# Refining a minibinder against SufE

The target is SufE from Eggerthellaceae, a protein of iron-sulfur metabolism.

Target sequence: MGNVQKSIAELQDKIVDDFLAIGDPLSQYEYLLEFAASLPKLDAQNKIDENLVEGCQSRVWLILECKNDRLSLTADSDTLIVRGILNLLIEILDGQSCSEVAAADLYFLREANLMMTFNEARRKGIGSAIASIKAYAASQTNLG

Starting design, a minibinder of 66 residues: RRRFLRVRRVLRRFRAYIERYRRRNGSRLSERKTDVAVRLLIRRLNQDGVNPDSALPSVQRRLERQ

Predicted starting complex, target first:
Amino acid sequence: MGNVQKSIAELQDKIVDDFLAIGDPLSQYEYLLEFAASLPKLDAQNKIDENLVEGCQSRVWLILECKNDRLSLTADSDTLIVRGILNLLIEILDGQSCSEVAAADLYFLREANLMMTFNEARRKGIGSAIASIKAYAASQTNLG
Amino acid sequence: RRRFLRVRRVLRRFRAYIERYRRRNGSRLSERKTDVAVRLLIRRLNQDGVNPDSALPSVQRRLERQ
């Protein structure tokens, strides 16, 4: 076994360490914007209502797949800063075990202090996106 | 259509403004005042439907008035 696969916790800790090492809010915001800019745009054929997350003020599209207990996560949003959060979620969750995703606590949002600049509606919308991802992952591991 | 580029331009202009402000006013620009201005700028840049270019002048006016 020569491959080392980083866990959801290790990936979150790396992100928290990177944001905390930056220190100042303006530079942290600029760093988050780089994630927003680097998120690939979803093809127009996938920007359909069936892929929309309910309860988001912004439009958030999620495409989720679970094959052989591995999550495939792609996403987009019409809101720049939300794209940044979505790209961080992809960095943490894409390719991870669906059972581990279902059980994960995504504490990086709290510990990297990423939610302080969002209003309540935006925070709730991000929460809804996370809940949708986890619910999908759970449905793939505990099909009754 | 590239909101990211507009936001990045505004951030560069804000940093340049802070540098000029400090040269003129020295220690009068406290770390606390800078933090307030930064948070205000970020909130305005994140407002839906707002042209990012409009965020900087209002923050500058806040700093100039004390």
């Amino acid at each position: 076994m020569g491959n080392v696969q980083k866990s959801i916790a290790e990936l979150q800790d790396k992100i928290v360490d990177d944001f905390l090492a930056i220190g100042d809010p303006l530079s942290q915001y600029e760093y988050l914007l780089e994630f927003a800019a680097s998120l690939p745009k979803l093809d127009a054929q996938n920007k359909i209502d069936e892929n929309l997350v309910e309860g988001c003020q912004s439009r958030v599209w999620l495409i989720l797949e679970c094959k052989n207990d591995r999550l495939s996560l792609t996403a987009d949003s019409d809101t720049l800063i939300v794209r940044g959060i979505l790209n961080l979620l992809i960095e943490i969750l894409d390719g991870q075990s669906c059972s581990e995703v279902a059980a994960a606590d995504l504490y990086f949002l709290r510990e990297a202090n990423l939610m302080m600049t969002f209003n309540e509606a935006r925070r709730k919308g991000i929460g809804s996106a996370i809940a949708s991802i986890k619910a999908y992952a759970a449905s793939q591991t505990n099909l009754g | 259509r590239r909101r990211f580029l507009r936001v990045r331009r505004v951030l560069r202009r804000f940093r340049a403004y802070i540098e000029r402000y400090r040269r003129r006013n020295g220690s009068r620009l406290s770390e606390r005042k800078t933090d307030v201005a930064v948070r205000l700028l970020i909130r305005r840049l994140n407002q839906d439907g707002v042209n990012p270019d409009s965020a900087l002048p209002s923050v500058q006016r806040r700093l100039e008035r004390q």

The site on SufE is mostly helical. Target P25, L26, Y29, L33, A37, L80 and I81 offer a largely nonpolar surface, accompanied by acidic D24, E30 and E34. The target stretch from M116 to R122 adds a mix of polar and nonpolar groups.

The starting binder meets this site with two helices and a loop. Helix 1 presents F4, L11, F14 and R15, helix 2 presents V38, I42, L45 and N46, and the following loop supplies D48. All structures and binding effects described here are computed, and none is an experimental measurement. Each candidate is made from the running best, initially the starting design, and replaces it only by faring better. Mutations always refer to the binder.

1. The candidate combines R3M and R15I in helix 1, and its predicted affinity is lower. Binder R3 only grazes target L80, whereas R15 lies against target L26, hydrogen bonds to S27 and forms a salt bridge with E30. Isoleucine can make neither polar interaction, which is a plausible cause. However, the model cannot place this candidate reliably, and the two mutations are not separated.

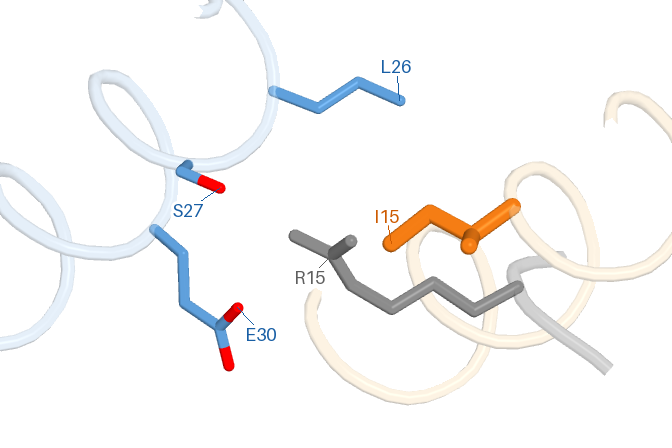
R15I beside target L26, S27 and E30, with the old side chain in gray, the new one in orange and target residues in blue. Throughout, dashed lines are the polar contacts of just the one model drawn; only those that persist from model to model count as bonds in the text.

2. Together, F4Y and L11Y are expected to hurt greatly. In the running best, these helix 1 residues cover much of one target helix: F4 touches target L33 and A37, as well as L80, and L11 touches target Y29 and E30. No dependable complex emerges for the candidate. Tyrosine adds a hydroxyl at both positions and considerable bulk at 11, and either change may disturb the fit.

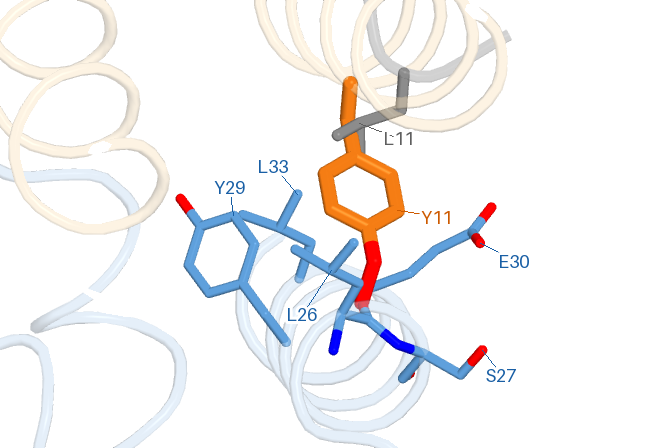
L11Y with target L26, S27, Y29, E30 and L33.

3. With L11F in helix 1 and I42L in helix 2, the design is far less likely to bind, by the model. Both original residues rest on target Y29, and I42 also meets target T117. Reshaping two neighbors of the same ring could spoil the packing around it, but the candidate's placement is too uncertain to show this.

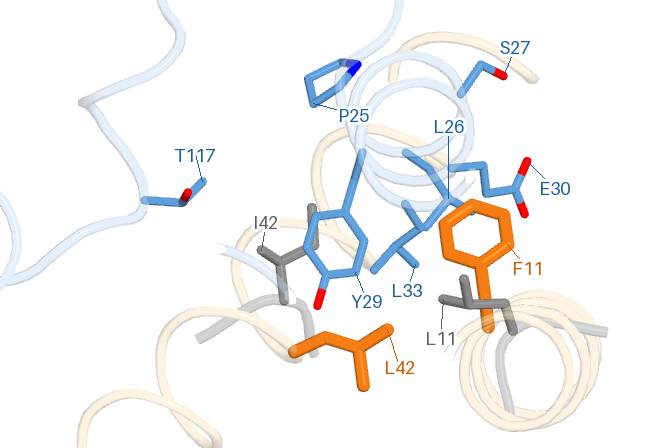
L11F and I42L laid onto the earlier design's pose, near target L26, Y29, E30 and T117.

4. Pairing N46E in helix 2 with D48Y in the adjoining loop lowers predicted affinity sharply. Binder N46 hydrogen bonds to target Y29 and fits against Y29 and I81, while D48 forms a salt bridge with target R122. The candidate has no convincing bound structure. Glutamate may bring charge into a snug, partly nonpolar space, and tyrosine gives up the charge that complements target R122.

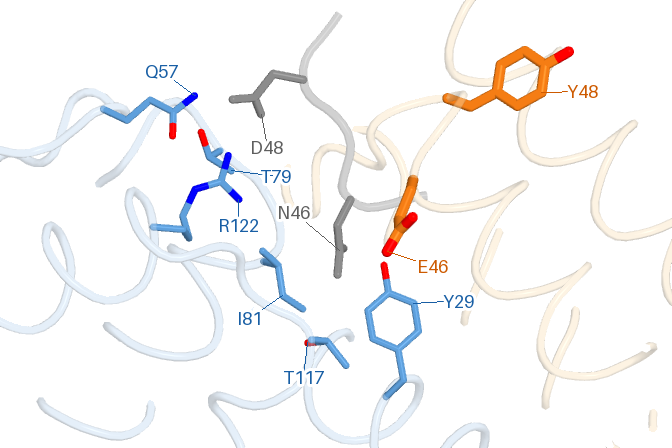
N46E and D48Y superimposed on the earlier design's pose, with target Y29, T79, I81 and R122.

5. R15H alone is expected to hurt severely. Histidine is shorter than arginine and mostly neutral, so it probably cannot lie along target L26 while reaching S27 and E30. Although its contacts remain unresolved, this single mutation shows that the prediction depends strongly on the side chain at binder position 15.

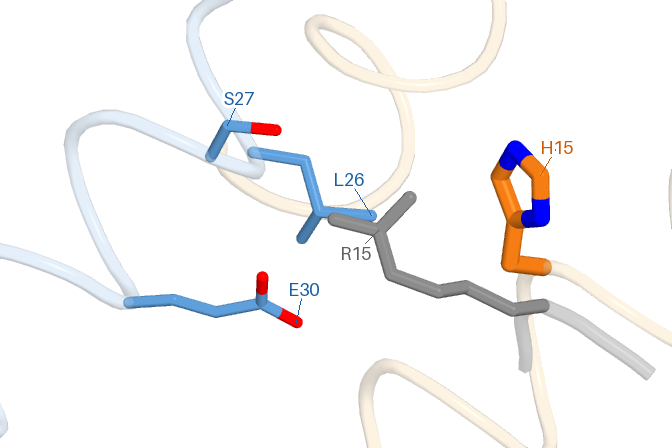
R15H laid onto the earlier design's pose beside target L26, S27 and E30.

6. The single mutation N46L gives a much lower predicted affinity, and the model settles on no clear binding arrangement. Leucine is close to asparagine in size, but its side chain cannot hydrogen bond to target Y29. This suggests that binder position 46 needs a polar group, even with nonpolar target I81 next to it.

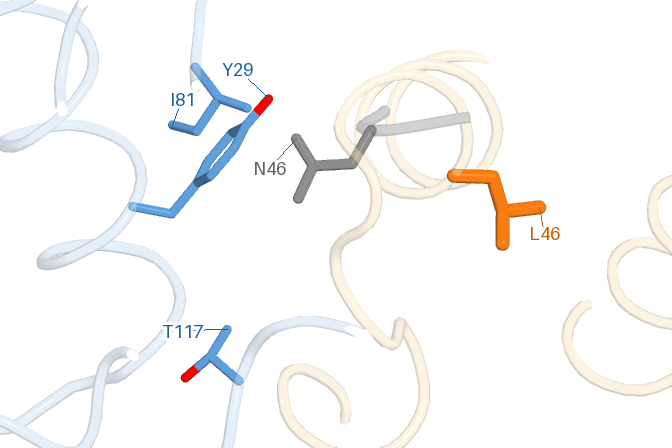
N46L with target Y29, I81 and T117.

7. A candidate carrying F4I and I42L is much less likely to bind, by the model. Isoleucine at binder position 4 may lack the reach of phenylalanine across target L33, A37 and L80, while leucine at 42 moves a branch point beside target Y29 and T117. With both changed and no trustworthy structure, the loss cannot be assigned to either.

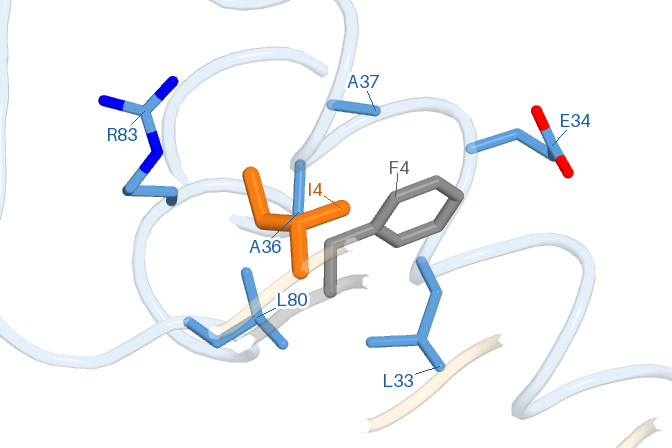
F4I near target L33, E34, A37 and L80.

8. R15I, R39M and I42F, spread over both helices, reduce predicted affinity by a large margin. Binder R39 only brushes target P25 and M116, so it has little direct contact to lose. Likelier causes are the removal of the polar links from R15 to target S27 and E30, or a bulky ring beside target Y29. The candidate cannot be positioned well enough to tell.

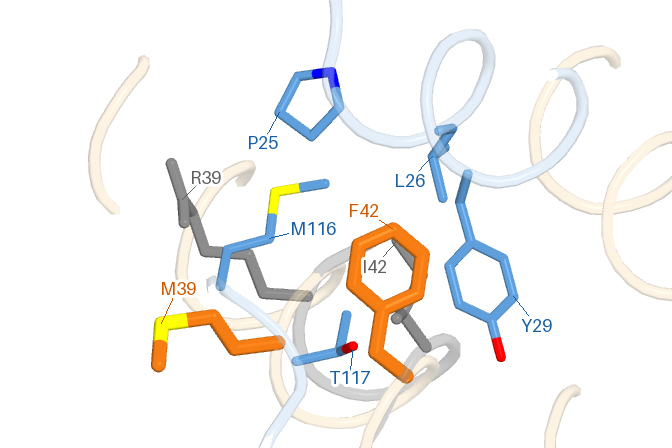
I42F and R39M with target P25, L26, Y29, M116 and T117.

9. N46S and Q47D, where helix 2 runs into the loop, are expected to help, and this candidate becomes the running best. Binder S46 keeps the hydrogen bond to target Y29, adds one to the backbone of T117, and uses its own backbone to bond to target R122. Binder Q47 has no lasting partner, but D47 hydrogen bonds to target N119. Nearby, binder D48 gains hydrogen bonds to target S58 and T79. A smaller polar residue may let this end of the binder settle into a richer network, although the two mutations share the credit.

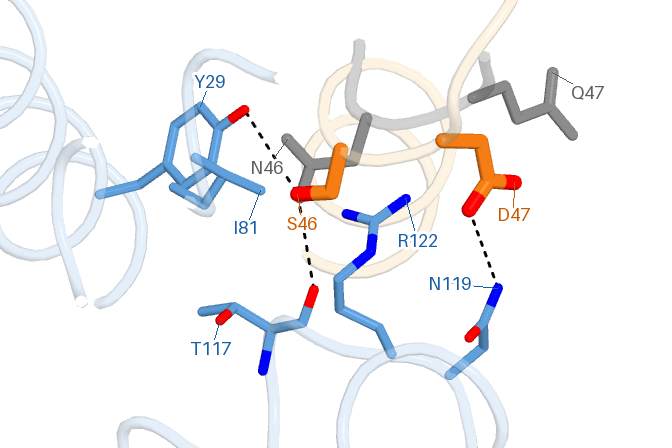
N46S and Q47D among target Y29, I81, T117, N119 and R122.

10. Adding V7I in helix 1 and I42L in helix 2 raises predicted affinity, and both are carried forward. Binder V7 scarcely reaches target L33 and L80, whereas the larger I7 sits against L33. Binder L42 retains contact with target P25, Y29 and T117 and adds L26. Elsewhere, binder R15 gains a salt bridge with target D24, R43 meets target T117 and S46 meets target F118. Binder F4 leaves target L80, D48 loses its bond to target S58, and R1 is no longer near the like charge of target K41. Since I42L also appears in candidates 3 and 7, its value may depend on the surrounding sequence, or its partner mutations may decide the outcomes.

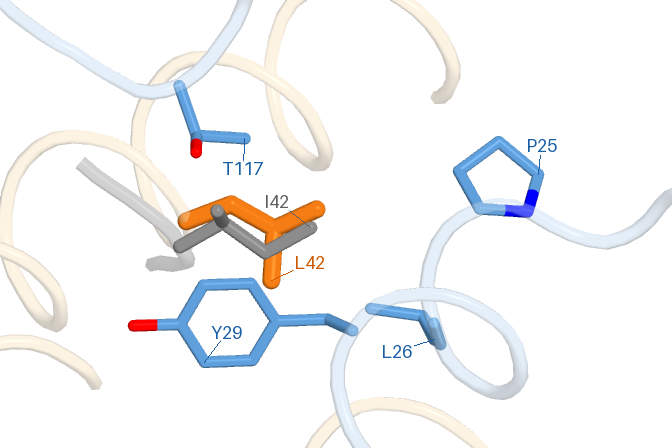
I42L with target P25, L26, Y29 and T117.

11. F14Y and S46L make binding far less likely, by the model, and no reliable complex results. Binder F14 rests on target L26, where an added hydroxyl has no obvious benefit. Leucine at 46 removes the hydroxyl that bonds to target Y29. The result echoes candidate 6, though F14Y may also contribute.

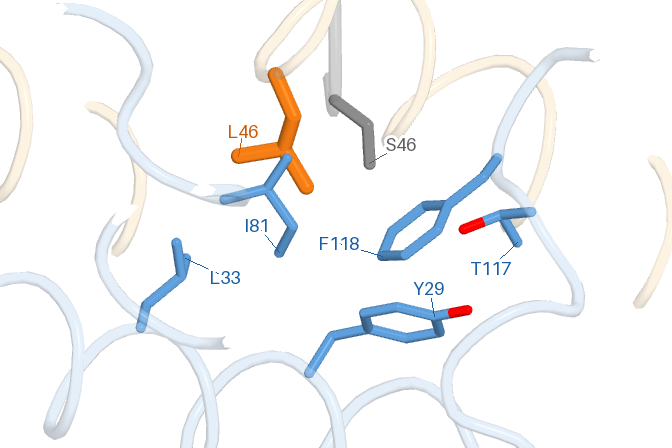
S46L near target Y29, I81, T117 and F118.

12. Predicted affinity falls steeply with F4W, R39T and L42F. Here the candidate does have a defined position. Binder W4 keeps target L33 and A37 and adds L80, T39 skims target M116, and F42 touches the same target residues as L42. However, binder R43 loses target T117 and S46 loses target F118. The larger rings may shift helix 2 out of its best fit, so a mutated residue's own contacts are an incomplete guide.

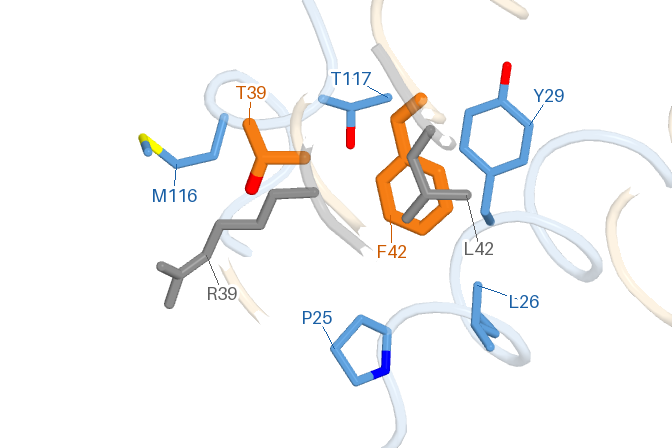
L42F and R39T beside target P25, L26, Y29, M116 and T117.

13. The combination of F4V, R15Q and L42V is expected to hurt badly. Binder V4 touches target L80 in place of L33 and A37. Binder Q15 stays on target L26 but loses the salt bridge to D24 and the hydrogen bond to S27, while V42 no longer reaches target P25 or L26. Binder R43 also leaves target T117, and S46 trades target F118 for I81. All three new side chains are shorter, and the interface probably suffers from their lost reach and the missing charge at 15.

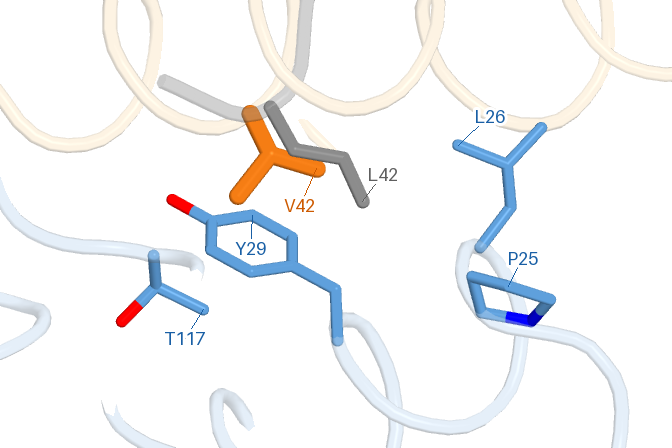
L42V with target P25, L26, Y29 and T117.

14. L45F and S46F, neighbors in helix 2, leave predicted affinity far below that of the running best. Binder L45 leans on target Y29, while S46 hydrogen bonds to that residue and touches target F118. Two phenyl rings would plausibly crowd this region, besides removing the serine hydroxyl. The model offers no firm structure to confirm this.

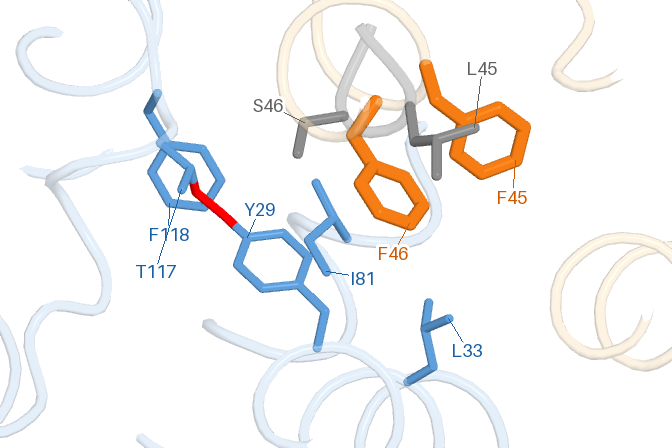
S46F and L45F near target Y29, L33, I81 and F118.

15. With R8Y, R39Y and D48N, the model finds binding much less likely and cannot seat the binder with confidence. In the running best, R8 in helix 1 lightly touches target E30, R39 has no steady partner, and D48 lies against target T79 and bonds to the backbone of L80. Asparagine could in principle do the same, so these contacts do not readily explain the loss. Each mutation removes a charge, which may matter over longer distances.

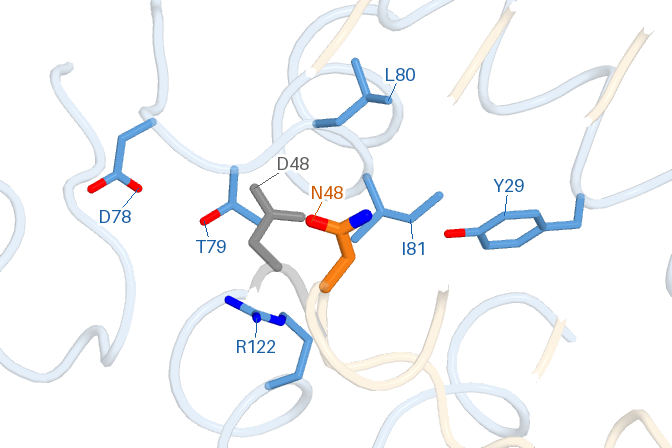
D48N with target D78, T79, L80, I81 and R122.

16. R1S, at the binder's N terminus, is expected to help and joins the running best. Neither residue makes a persistent contact with the target, so the contacts do not explain the gain. Weaker repulsion from target K41 is conceivable, but that close approach has already disappeared in candidate 10.

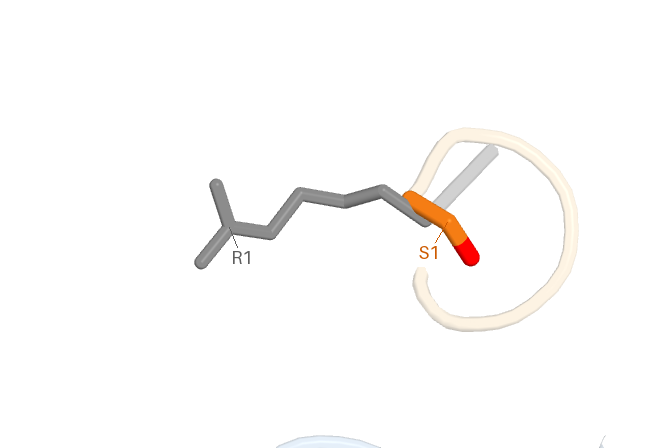
R1S, with no target residue close enough to be drawn.

17. V38F and R43W, both in helix 2, give a far lower predicted affinity. Binder V38 nestles against target L26, and R43 at this stage only grazes target T117. Broad, rigid rings may be hard to accommodate where the helix approaches the target, although the candidate's own contacts cannot be established.

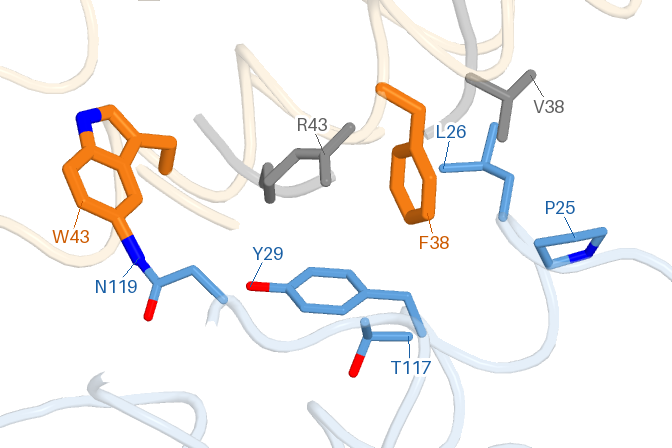
V38F and R43W with target P25, L26, Y29, T117 and N119.

18. F4R, R43Q and G49A make the design more likely to bind, by the model, and all three are kept. Binder R4 preserves contact with target L33 and A37 and adds a salt bridge to E34, as suits a side chain with a hydrocarbon stem and a charged tip. Binder Q43 replaces a glancing contact with a hydrogen bond to the backbone of target M116 and packing against T117 and F118. Loop position 49 has no steady contact before or after. Binder I7 also gains target Y29, and V38 gains target P25. The new interactions at 4 and 43 probably contribute, but no mutation is tested alone.

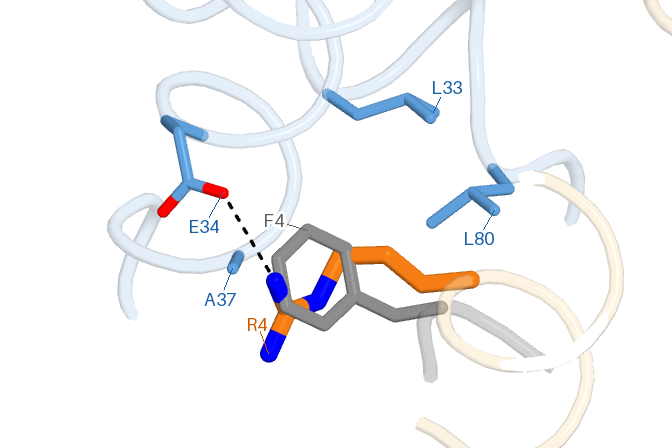
F4R beside target L33, E34, A37 and L80.

19. F14Q together with Q43R is expected to hurt greatly, and the binding arrangement becomes uncertain. The first mutation puts a polar amide where a ring covers target L26. The second removes the glutamine that engages target M116, T117 and F118. Earlier running bests accommodate R43, which casts suspicion on F14Q without isolating it.

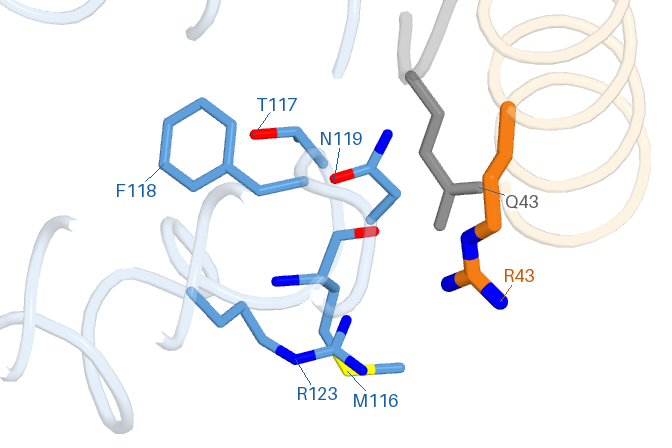
Q43R laid onto the earlier design's pose, near target M116, T117, F118 and N119.

The best design overall is candidate 18, carrying R1S, F4R, V7I, I42L, R43Q, N46S, Q47D and G49A. Its predicted affinity is far higher than that of the starting design, and its interface is modelled with confidence.

Final sequence: SRRRLRIRRVLRRFRAYIERYRRRNGSRLSERKTDVAVRLLLQRLSDDAVNPDSALPSVQRRLERQ

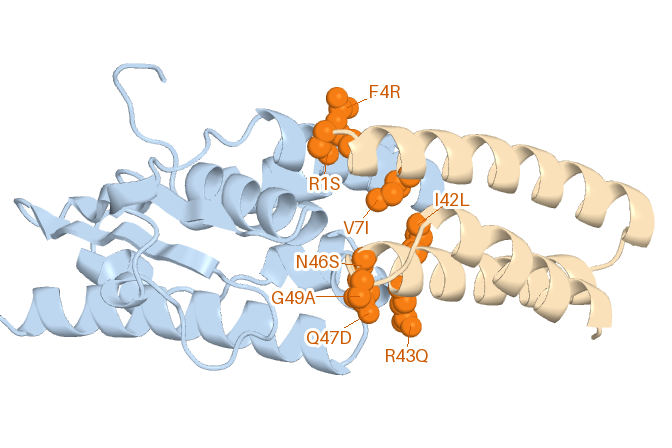
The final complex, with the target in pale blue, the binder in pale orange and side chains that differ from the start as orange spheres.

Against this site, the predictions favor a closely fitted nonpolar center. Binder I7, L11, F14, V38 and L42 cover the target helix from P25 to L33, with aliphatic side chains everywhere except 14. Around them, the predictions favor arginines facing the target's acids: binder R4 and R8 pair with target E34, and R15 with target D24 and E30. At the end of helix 2, they favor hydrogen bonding residues, with Q43 reaching the backbone of target M116, a small S46 bonding to target Y29, and D48 meeting the backbone of target L80.

The clearest changes to avoid, each tested alone, are histidine in place of R15 and nonpolar leucine at 46. Candidates that introduce aromatic rings at binder positions 11, 38, 42, 43, 45 or 46 also have much lower predicted affinity, though always alongside other mutations. Overall, the model favors modest adjustments of shape and well-placed polar groups over large additions of bulk.